# Engineering an antibody Fv against immunity protein 51

The target is immunity protein 51 of a polymorphic toxin system, from Actinomycetes.

Target sequence: MSSSSPYLLVEEPTFVARFLLDPADSEESVANVDAFVDLPDASCWVLTIFTVDEVRRLLGVWRETGEVANGSYFYGVDAVIVPAPGIAVMTAAIRELVRSGDITSAGIRSEGSF

Starting heavy (HC) and light (LC) chains, each numbered sequentially: VH: EVQLVESGGGLVQPGKSLKLSCEASGFTFSSYAMHWVRQAPGRGLESVAYISGSGGDIKYADAVKGRFTVSRDNAKNLLFLQMNILKSEDTAMYYCARGYLELEYWGQGTMVTVSS VL: DIQMTQSPSSLPASLGDRVTINCQASQDISKYLNWYQQKPGKAPKLLIYYADELEDGVPSRFSGSGSGRDSSFTISSLESEDIGSYYCQQATTLPVTFGPGTKLEIK

This is the structural model for those sequences.
Amino acid sequence: MSSSSPYLLVEEPTFVARFLLDPADSEESVANVDAFVDLPDASCWVLTIFTVDEVRRLLGVWRETGEVANGSYFYGVDAVIVPAPGIAVMTAAIRELVRSGDITSAGIRSEGSF
Amino acid sequence: EVQLVESGGGLVQPGKSLKLSCEASGFTFSSYAMHWVRQAPGRGLESVAYISGSGGDIKYADAVKGRFTVSRDNAKNLLFLQMNILKSEDTAMYYCARGYLELEYWGQGTMVTVSS
Amino acid sequence: DIQMTQSPSSLPASLGDRVTINCQASQDISKYLNWYQQKPGKAPKLLIYYADELEDGVPSRFSGSGSGRDSSFTISSLESEDIGSYYCQQATTLPVTFGPGTKLEIK
Repeated sequence: MSSSSPYLLVEEPTFVARFLLDPADSEESVANVDAFVDLPDASCWVLTIFTVDEVRRLLGVWRETGEVANGSYFYGVDAVIVPAPGIAVMTAAIRELVRSGDITSAGIRSEGSF
Repeated sequence: EVQLVESGGGLVQPGKSLKLSCEASGFTFSSYAMHWVRQAPGRGLESVAYISGSGGDIKYADAVKGRFTVSRDNAKNLLFLQMNILKSEDTAMYYCARGYLELEYWGQGTMVTVSS
Repeated sequence: DIQMTQSPSSLPASLGDRVTINCQASQDISKYLNWYQQKPGKAPKLLIYYADELEDGVPSRFSGSGSGRDSSFTISSLESEDIGSYYCQQATTLPVTFGPGTKLEIK
């Protein structure tokens, strides 16, 4: 029976990050991803991580489709914006948020593990 | 070079108040969580308070909850501990320390003595 | 609300001895445990994090091990500069909590 995880896991001494990668993305090119950050107290914090370019791209798409008031704003309570694509860049951002303790302000607390 | 310098300690009577300060330098203060940790003379280490880099998350030890308030001024690189309704049990050296779950850098401490 | 204990509370030892200090947590903390050294009159210094990882600049004679509720700290060959108190600290729940300390003395 299969026990494969749908997540890319990054394990560090003070957190485990689980990235829900789209099959079309690679670790080096991902620009828009859901992340789940597990802390030592067993709490889990949800982030949606975007690159600056991905945010710009989405606003442009919405301007054409009419979604989100014609792309007039970008909004997400758990949104974290990073300067470049890739899991390495996104993990570094998570590491800084954990180190500052601000992961609990930037993320949405999950009701349970996924 | 990372430096943390506590000040504001002294002798106070029970029931009175005292405000401690910790001045940080040599690092981006707002990027780090901070702690107050105390040590009664001849005794061990006891956490007092925690505050996240932004100030958005704060935790207190049960012994000080409702009496002490931790705060920070990130523009001035200052961490504070407002201590109200002081008790003799609060007599201790008070350290500020930098870190989330690992307290990597510590100040020299400031002594608070609560005595009639 | 995690309580930490340490044994022994006081440890006289000779130079060159292998020294071991034990730490217990009131609940499972996995490997989320740190060790600090406090020399007389000084602030504490982080030596070991995540049960067994040495902080940069810490001599290799220091080591840690353990998981769950039980952890230990070892000095492989005691040196005179190692005099002081040693504290374990749980690193799972805020505010963090410390063990009561072990005072290490040269006899």

All structures and binding outcomes here are computational predictions, and none has been measured in the laboratory.

## The heavy-chain loops and the aromatic contacts

Round 1 introduces HC S31N, Y32H and G53I together with LC Y32K. The variant is predicted to bind far worse than the starting design, which remains the incumbent, or best design so far. Originally, HC Tyr32 packs against and hydrogen-bonds to target Arg99, HC Ser31 grazes the same region, and HC Gly53 bonds backbone to backbone with target Ser100. LC Tyr32 rests on target Pro40. The variant cannot be placed reliably, so its contacts are unknown and no single mutation can be blamed.

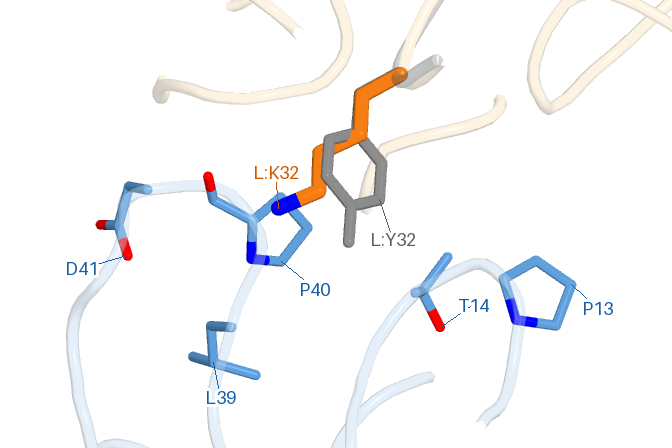
LC Y32K overlaid on the incumbent's pose, with the old side chain gray, the new one orange, and target Pro13, Thr14, Leu39, Pro40 and Asp41 blue. Throughout, dashed lines are the polar contacts of just the one model drawn; the text follows the consensus of the predictions, so the two can differ.

Round 2 pairs HC G53R with LC Y50D, and predicted affinity decreases sharply. No dependable complex emerges. Arginine may crowd the close backbone approach of HC Gly53 to target Ser100, while aspartate puts a charge where LC Tyr50 covers the nonpolar ring of target Pro13.

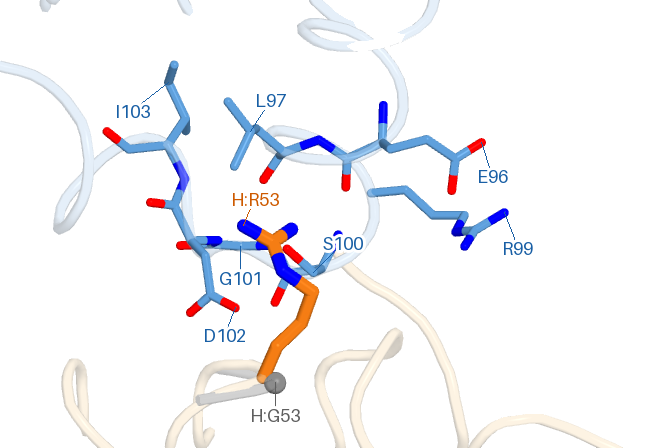
HC G53R overlaid on the incumbent's pose, near target Arg99, Ser100 and Asp102.

Round 3 combines HC G53R with HC Y100R. It ranks far worse, with no trustworthy binding geometry. In the incumbent, HC Tyr100 lies across target Val98, Arg99 and Gly101. Replacing its ring with a positive charge beside a target arginine is plausibly unfavorable, although G53R could account for the loss alone.

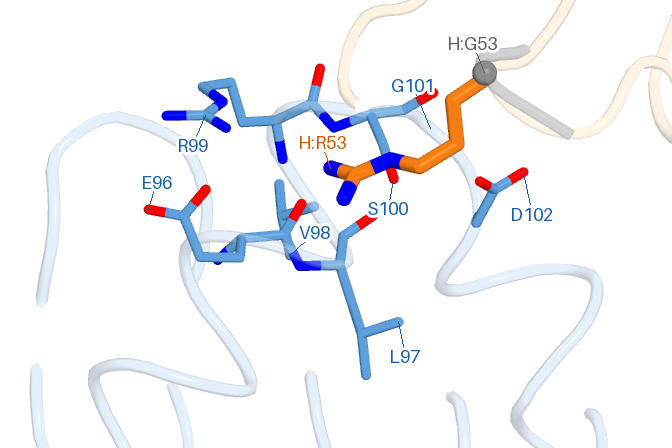
HC G53R superimposed on the incumbent's pose, beside target Val98, Arg99, Ser100 and Gly101.

In round 4, the mutations are HC Y32F, Y50F, S54K and Y100L. The modelled interaction gets much weaker, and the binder's position becomes uncertain. HC Tyr32 and Ser54 lose their hydroxyl groups, putting their respective hydrogen bonds to target Arg99 and Asp102 at risk, and HC position 100 loses its flat ring. HC Tyr50 only brushes target Ser100 and Gly101, so it seems a less likely cause.

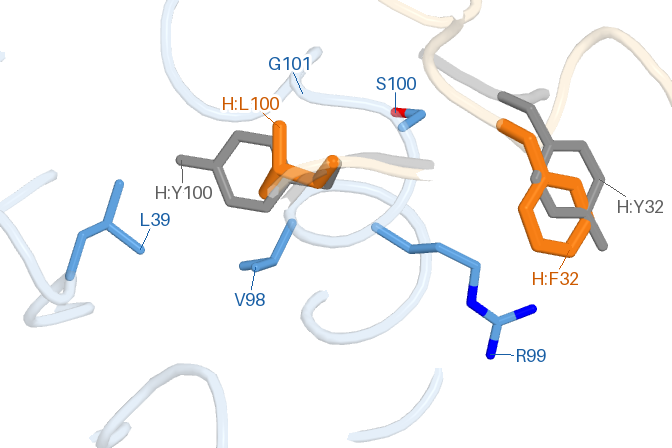
HC Y100L and Y32F with target Leu39, Val98, Arg99, Ser100 and Gly101.

## The light-chain contacts and CDR-H3

Round 5 makes LC Y50I and T92V in the starting design. This pair is expected to help, and the variant becomes the incumbent. LC Ile50 packs against target Pro13 as tyrosine does, suggesting that a nonpolar side chain suffices there. LC Thr92 contacts target Pro40 and forms a backbone hydrogen bond with target Asp41, whereas valine simply packs against Asp41. These contacts do not readily explain the gain.

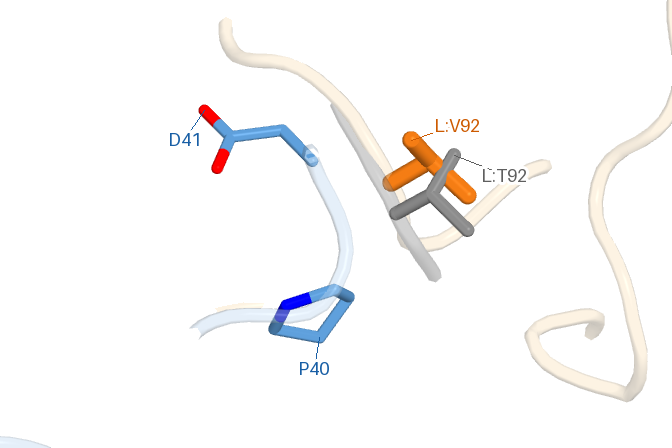
LC T92V beside target Pro40 and Asp41.

Round 6 adds HC S31N, G56K and Y100F. Predicted affinity increases, and all three are carried forward. HC Asn31, like the serine it replaces, only skims target Arg99 and Ser100. HC Lys56 leans on target Ser105, which glycine scarcely reaches. HC Phe100 keeps tyrosine's packing against target Val98 and Gly101, so the hydroxyl appears dispensable. Elsewhere, LC Val92 gains contact with target Pro40. The added packing may explain the improvement, but the mutations' separate effects are unknown.

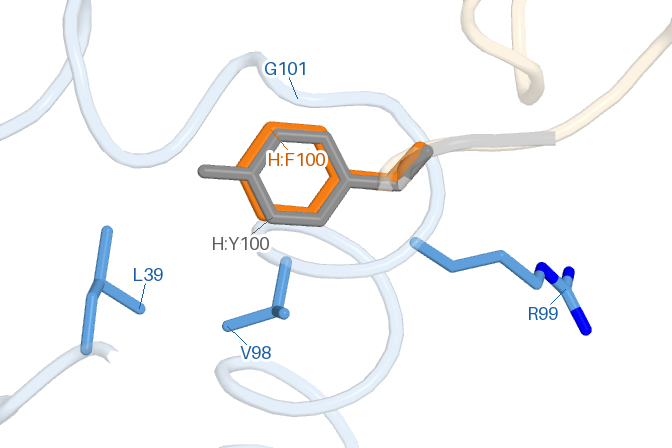
HC Y100F among target Leu39, Val98, Arg99 and Gly101.

Round 7 tests LC E53G with the reversion LC V92T. The ranking is essentially unchanged, and the incumbent stays. LC position 53 has no lasting target contact in either form, while threonine and valine, similar in shape, both pack against target Pro40 and Asp41. This tolerance hints that Y50I matters more in round 5, although it is not tested alone.

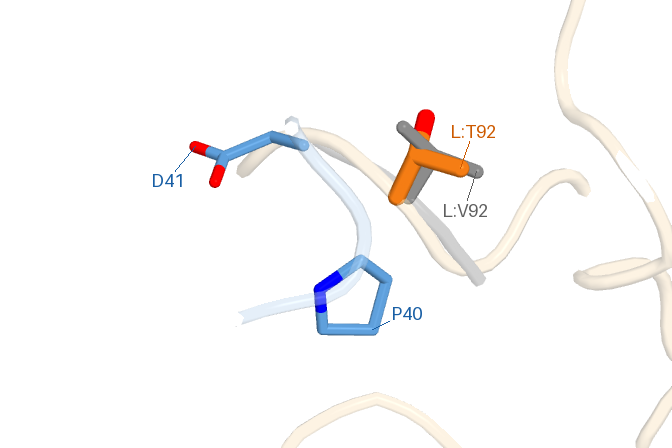
LC V92T next to target Pro40 and Asp41.

## CDR-H2 and the packing around target Pro40

Round 8 brings HC S52F together with LC Y32L and A91F. The combination is expected to hurt badly, and it yields no reliable complex. HC Ser52 fits against target Gly101 and hydrogen-bonds to target Asp102, a role that the bulky phenylalanine side chain cannot fill. The LC mutations also reshape the surface facing target Pro40, removing the LC Tyr32 ring and adding one where LC Ala91 makes only glancing contact.

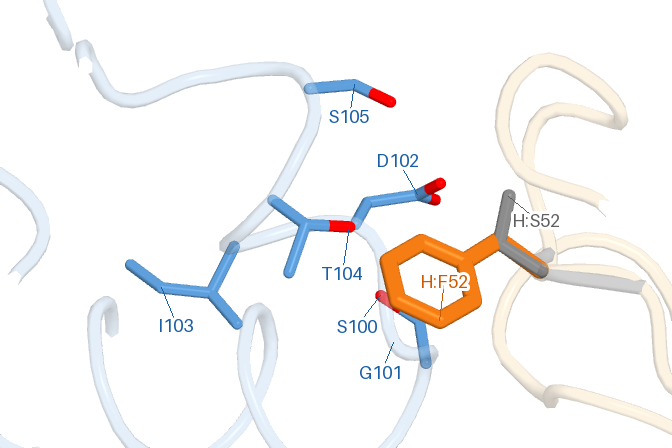
HC S52F overlaid on the incumbent's pose, near target Gly101, Asp102 and Thr104.

With HC Y32D, G53K and S54T, round 9 ranks far worse, and its contacts cannot be assigned. Aspartate might seem a natural partner for target Arg99, but it sacrifices the packing surface of HC Tyr32. Threonine keeps a hydroxyl but adds a branch where HC Ser54 bonds to target Asp102. Lysine, like isoleucine and arginine earlier, may be too large where HC Gly53 meets the backbone of target Ser100.

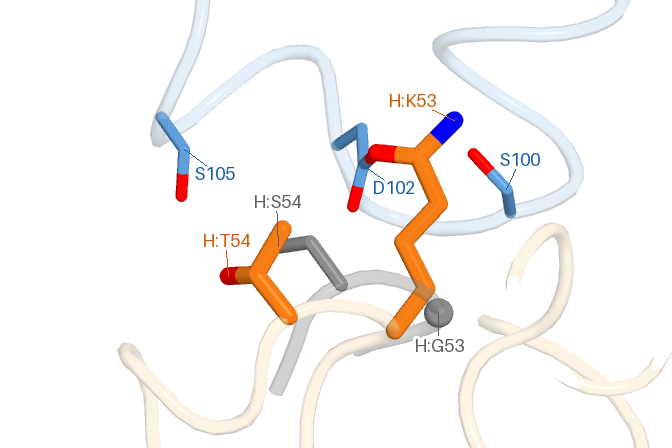
HC G53K and S54T with target Ser100, Asp102 and Ser105.

Round 10 tries HC F100V and LC Y32L. The variant is predicted to bind much worse and finds no convincing placement. The incumbent sets HC Phe100 against target Val98 and Gly101, and LC Tyr32 against target Pro40. Both replacements are hydrophobic, so the loss suggests that at least one site needs the reach or flat face of a ring.

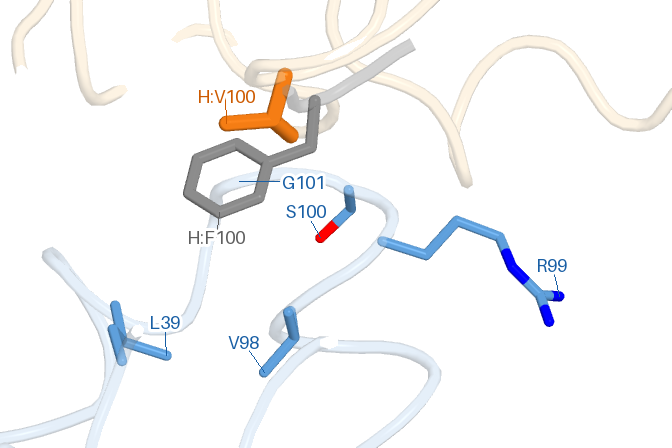
HC F100V near target Leu39, Val98 and Gly101.

## CDR-L3 and CDR-H3

Round 11 combines HC E104D with LC I29L, V92T and L94P. The modelled interaction gets stronger, making this the new incumbent. LC Thr92 retains valine's packing against target Pro40 and Asp41 and restores the backbone hydrogen bond to the latter. The unchanged LC Thr93 now also packs against and hydrogen-bonds to target Asp41.

The other mutated positions have no persistent target contact before or after. Since V92T brings no gain in round 7, they may act indirectly, perhaps with LC Pro94 restraining the loop in a suitable shape.

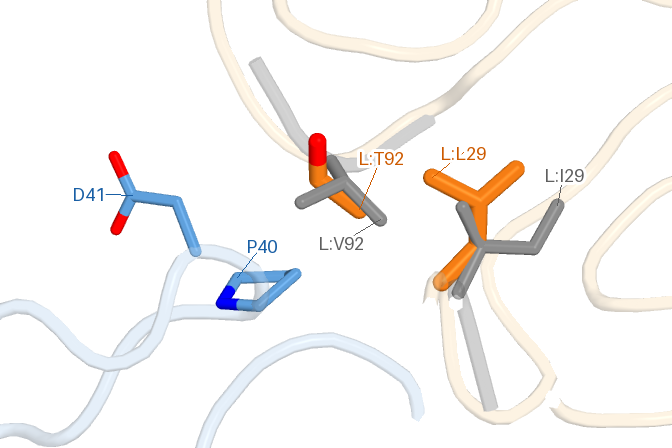
LC V92T and I29L, shown with target Pro40 and Asp41.

In round 12, HC L101A accompanies LC T93I, and predicted affinity decreases steeply. HC Leu101 reaches target Pro40, but the shorter alanine loses contact. LC Ile93 lacks threonine's hydroxyl and hardly meets target Asp41. The backbone bond from LC Thr92 to that aspartate also disappears, as does the packing of HC Phe100 against target Val98, suggesting that these contacts support one another.

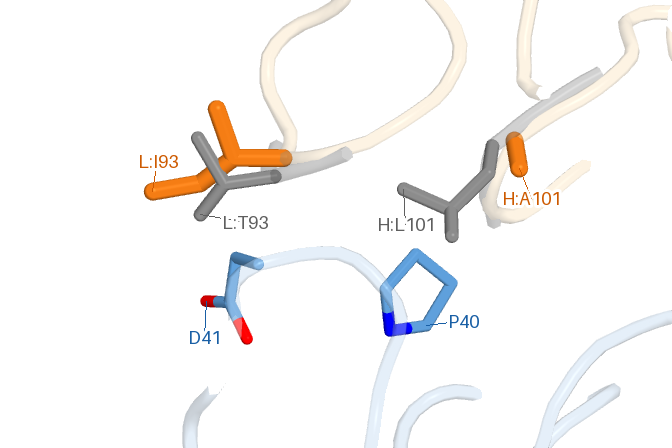
LC T93I and HC L101A beside target Pro40 and Asp41.

Round 13 substitutes HC Y50A and F100M. This variant ranks worse, so the incumbent stands. HC Ala50 loses tyrosine's faint contact with target Ser100 and Gly101, and HC Met100 holds target Gly101 but lets go of Val98. LC Thr92 and Thr93 lose their hydrogen bonds to target Asp41, and LC Thr93 its packing too. A flexible methionine, or the space left by tyrosine, may let the Fv shift.

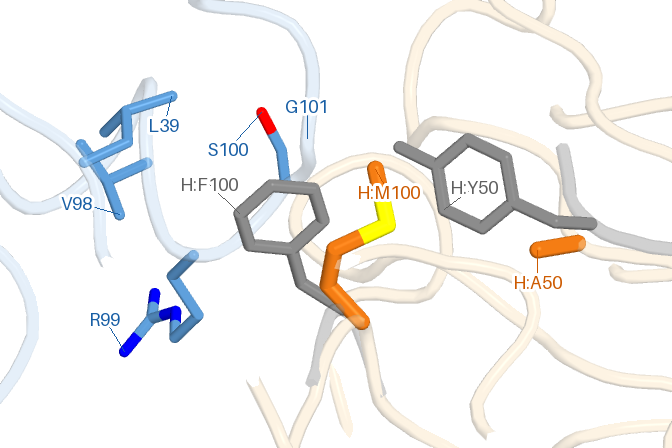
HC F100M and Y50A with target Val98, Ser100 and Gly101.

## The polar contacts of CDR-H2

Round 14 makes HC S30T, S52N and D57N along with LC Y32V. The modelled interaction gets far weaker, leaving no credible pose to inspect. In the incumbent, HC Ser30 lies at the fringe near target Ser100, while HC Ser52 and Asp57 hydrogen-bond to target Asp102 and Thr104, respectively. Asparagine is polar but may not reproduce those geometries. Losing the LC Tyr32 ring over target Pro40 is an equally plausible cause.

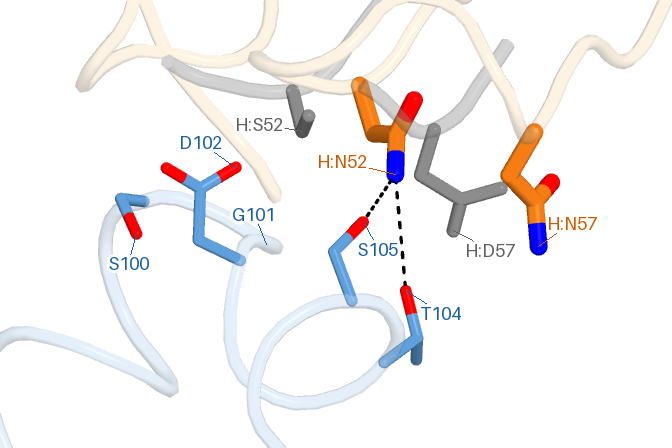
HC S52N and D57N near target Gly101, Asp102 and Thr104.

Round 15 introduces HC S52H, F100V and L101W. The result is predicted to bind far worse, with its orientation unresolved. Histidine may crowd serine's site at target Gly101 and Asp102, valine offers less surface toward target Val98, and tryptophan may overfill leucine's place at target Pro40.

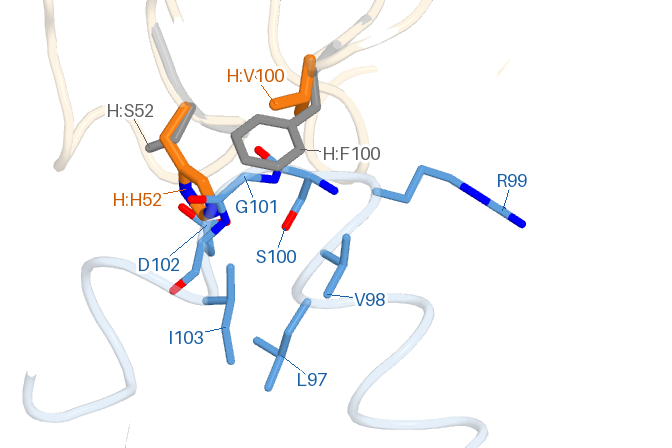
HC S52H and F100V overlaid on the incumbent's pose, near target Val98, Gly101 and Asp102.

## The interface as a whole

The best design comes from round 11: VH: EVQLVESGGGLVQPGKSLKLSCEASGFTFSNYAMHWVRQAPGRGLESVAYISGSGKDIKYADAVKGRFTVSRDNAKNLLFLQMNILKSEDTAMYYCARGFLELDYWGQGTMVTVSS VL: DIQMTQSPSSLPASLGDRVTINCQASQDLSKYLNWYQQKPGKAPKLLIYIADELEDGVPSRFSGSGSGRDSSFTISSLESEDIGSYYCQQATTPPVTFGPGTKLEIK

It carries HC S31N, G56K, Y100F and E104D, and LC I29L, Y50I and L94P, with LC position 92 back at threonine. It ranks far better than the start, and its interface is predicted with confidence.

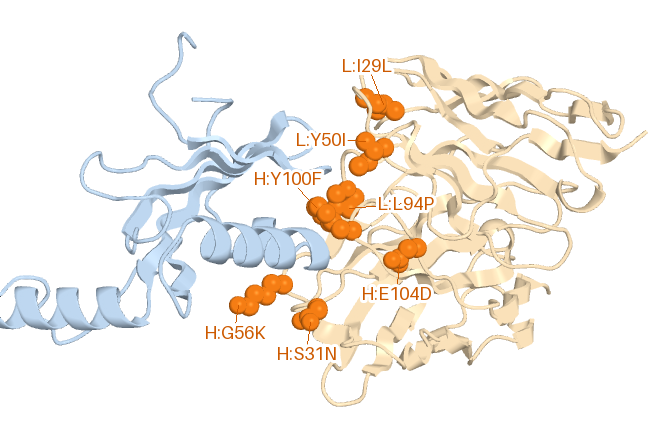
The final complex, with the target pale blue, the binder pale orange and side chains that differ from the start as orange spheres.

Along target Ser100 to Ser105, the predictions favor a close, polar fit. HC Ala33 and Gly53 bond to the target backbone at Ser100, the small hydroxyl-bearing HC Ser52 and Ser54 engage target Asp102, and HC Asp57 bonds to target Thr104. The longer HC Lys56 finds room against target Ser105.

For packing, they favor aromatic rings at HC position 32 against target Arg99, HC position 100 against target Val98 and Gly101, and LC position 32 against target Pro40. Medium-sized nonpolar side chains, HC Leu101 and LC Ile50, suit target Pro40 and Pro13, respectively, while LC Thr92 and Thr93 supply hydrogen bonds to target Asp41.

Because the mutations come in groups, these preferences remain inferences. With that caution, the predictions favor designs that avoid bulk at HC positions 52 and 53, keep those aromatic rings, and preserve the contacts of HC Leu101 and LC Thr93 with the target's Pro40–Asp41 loop.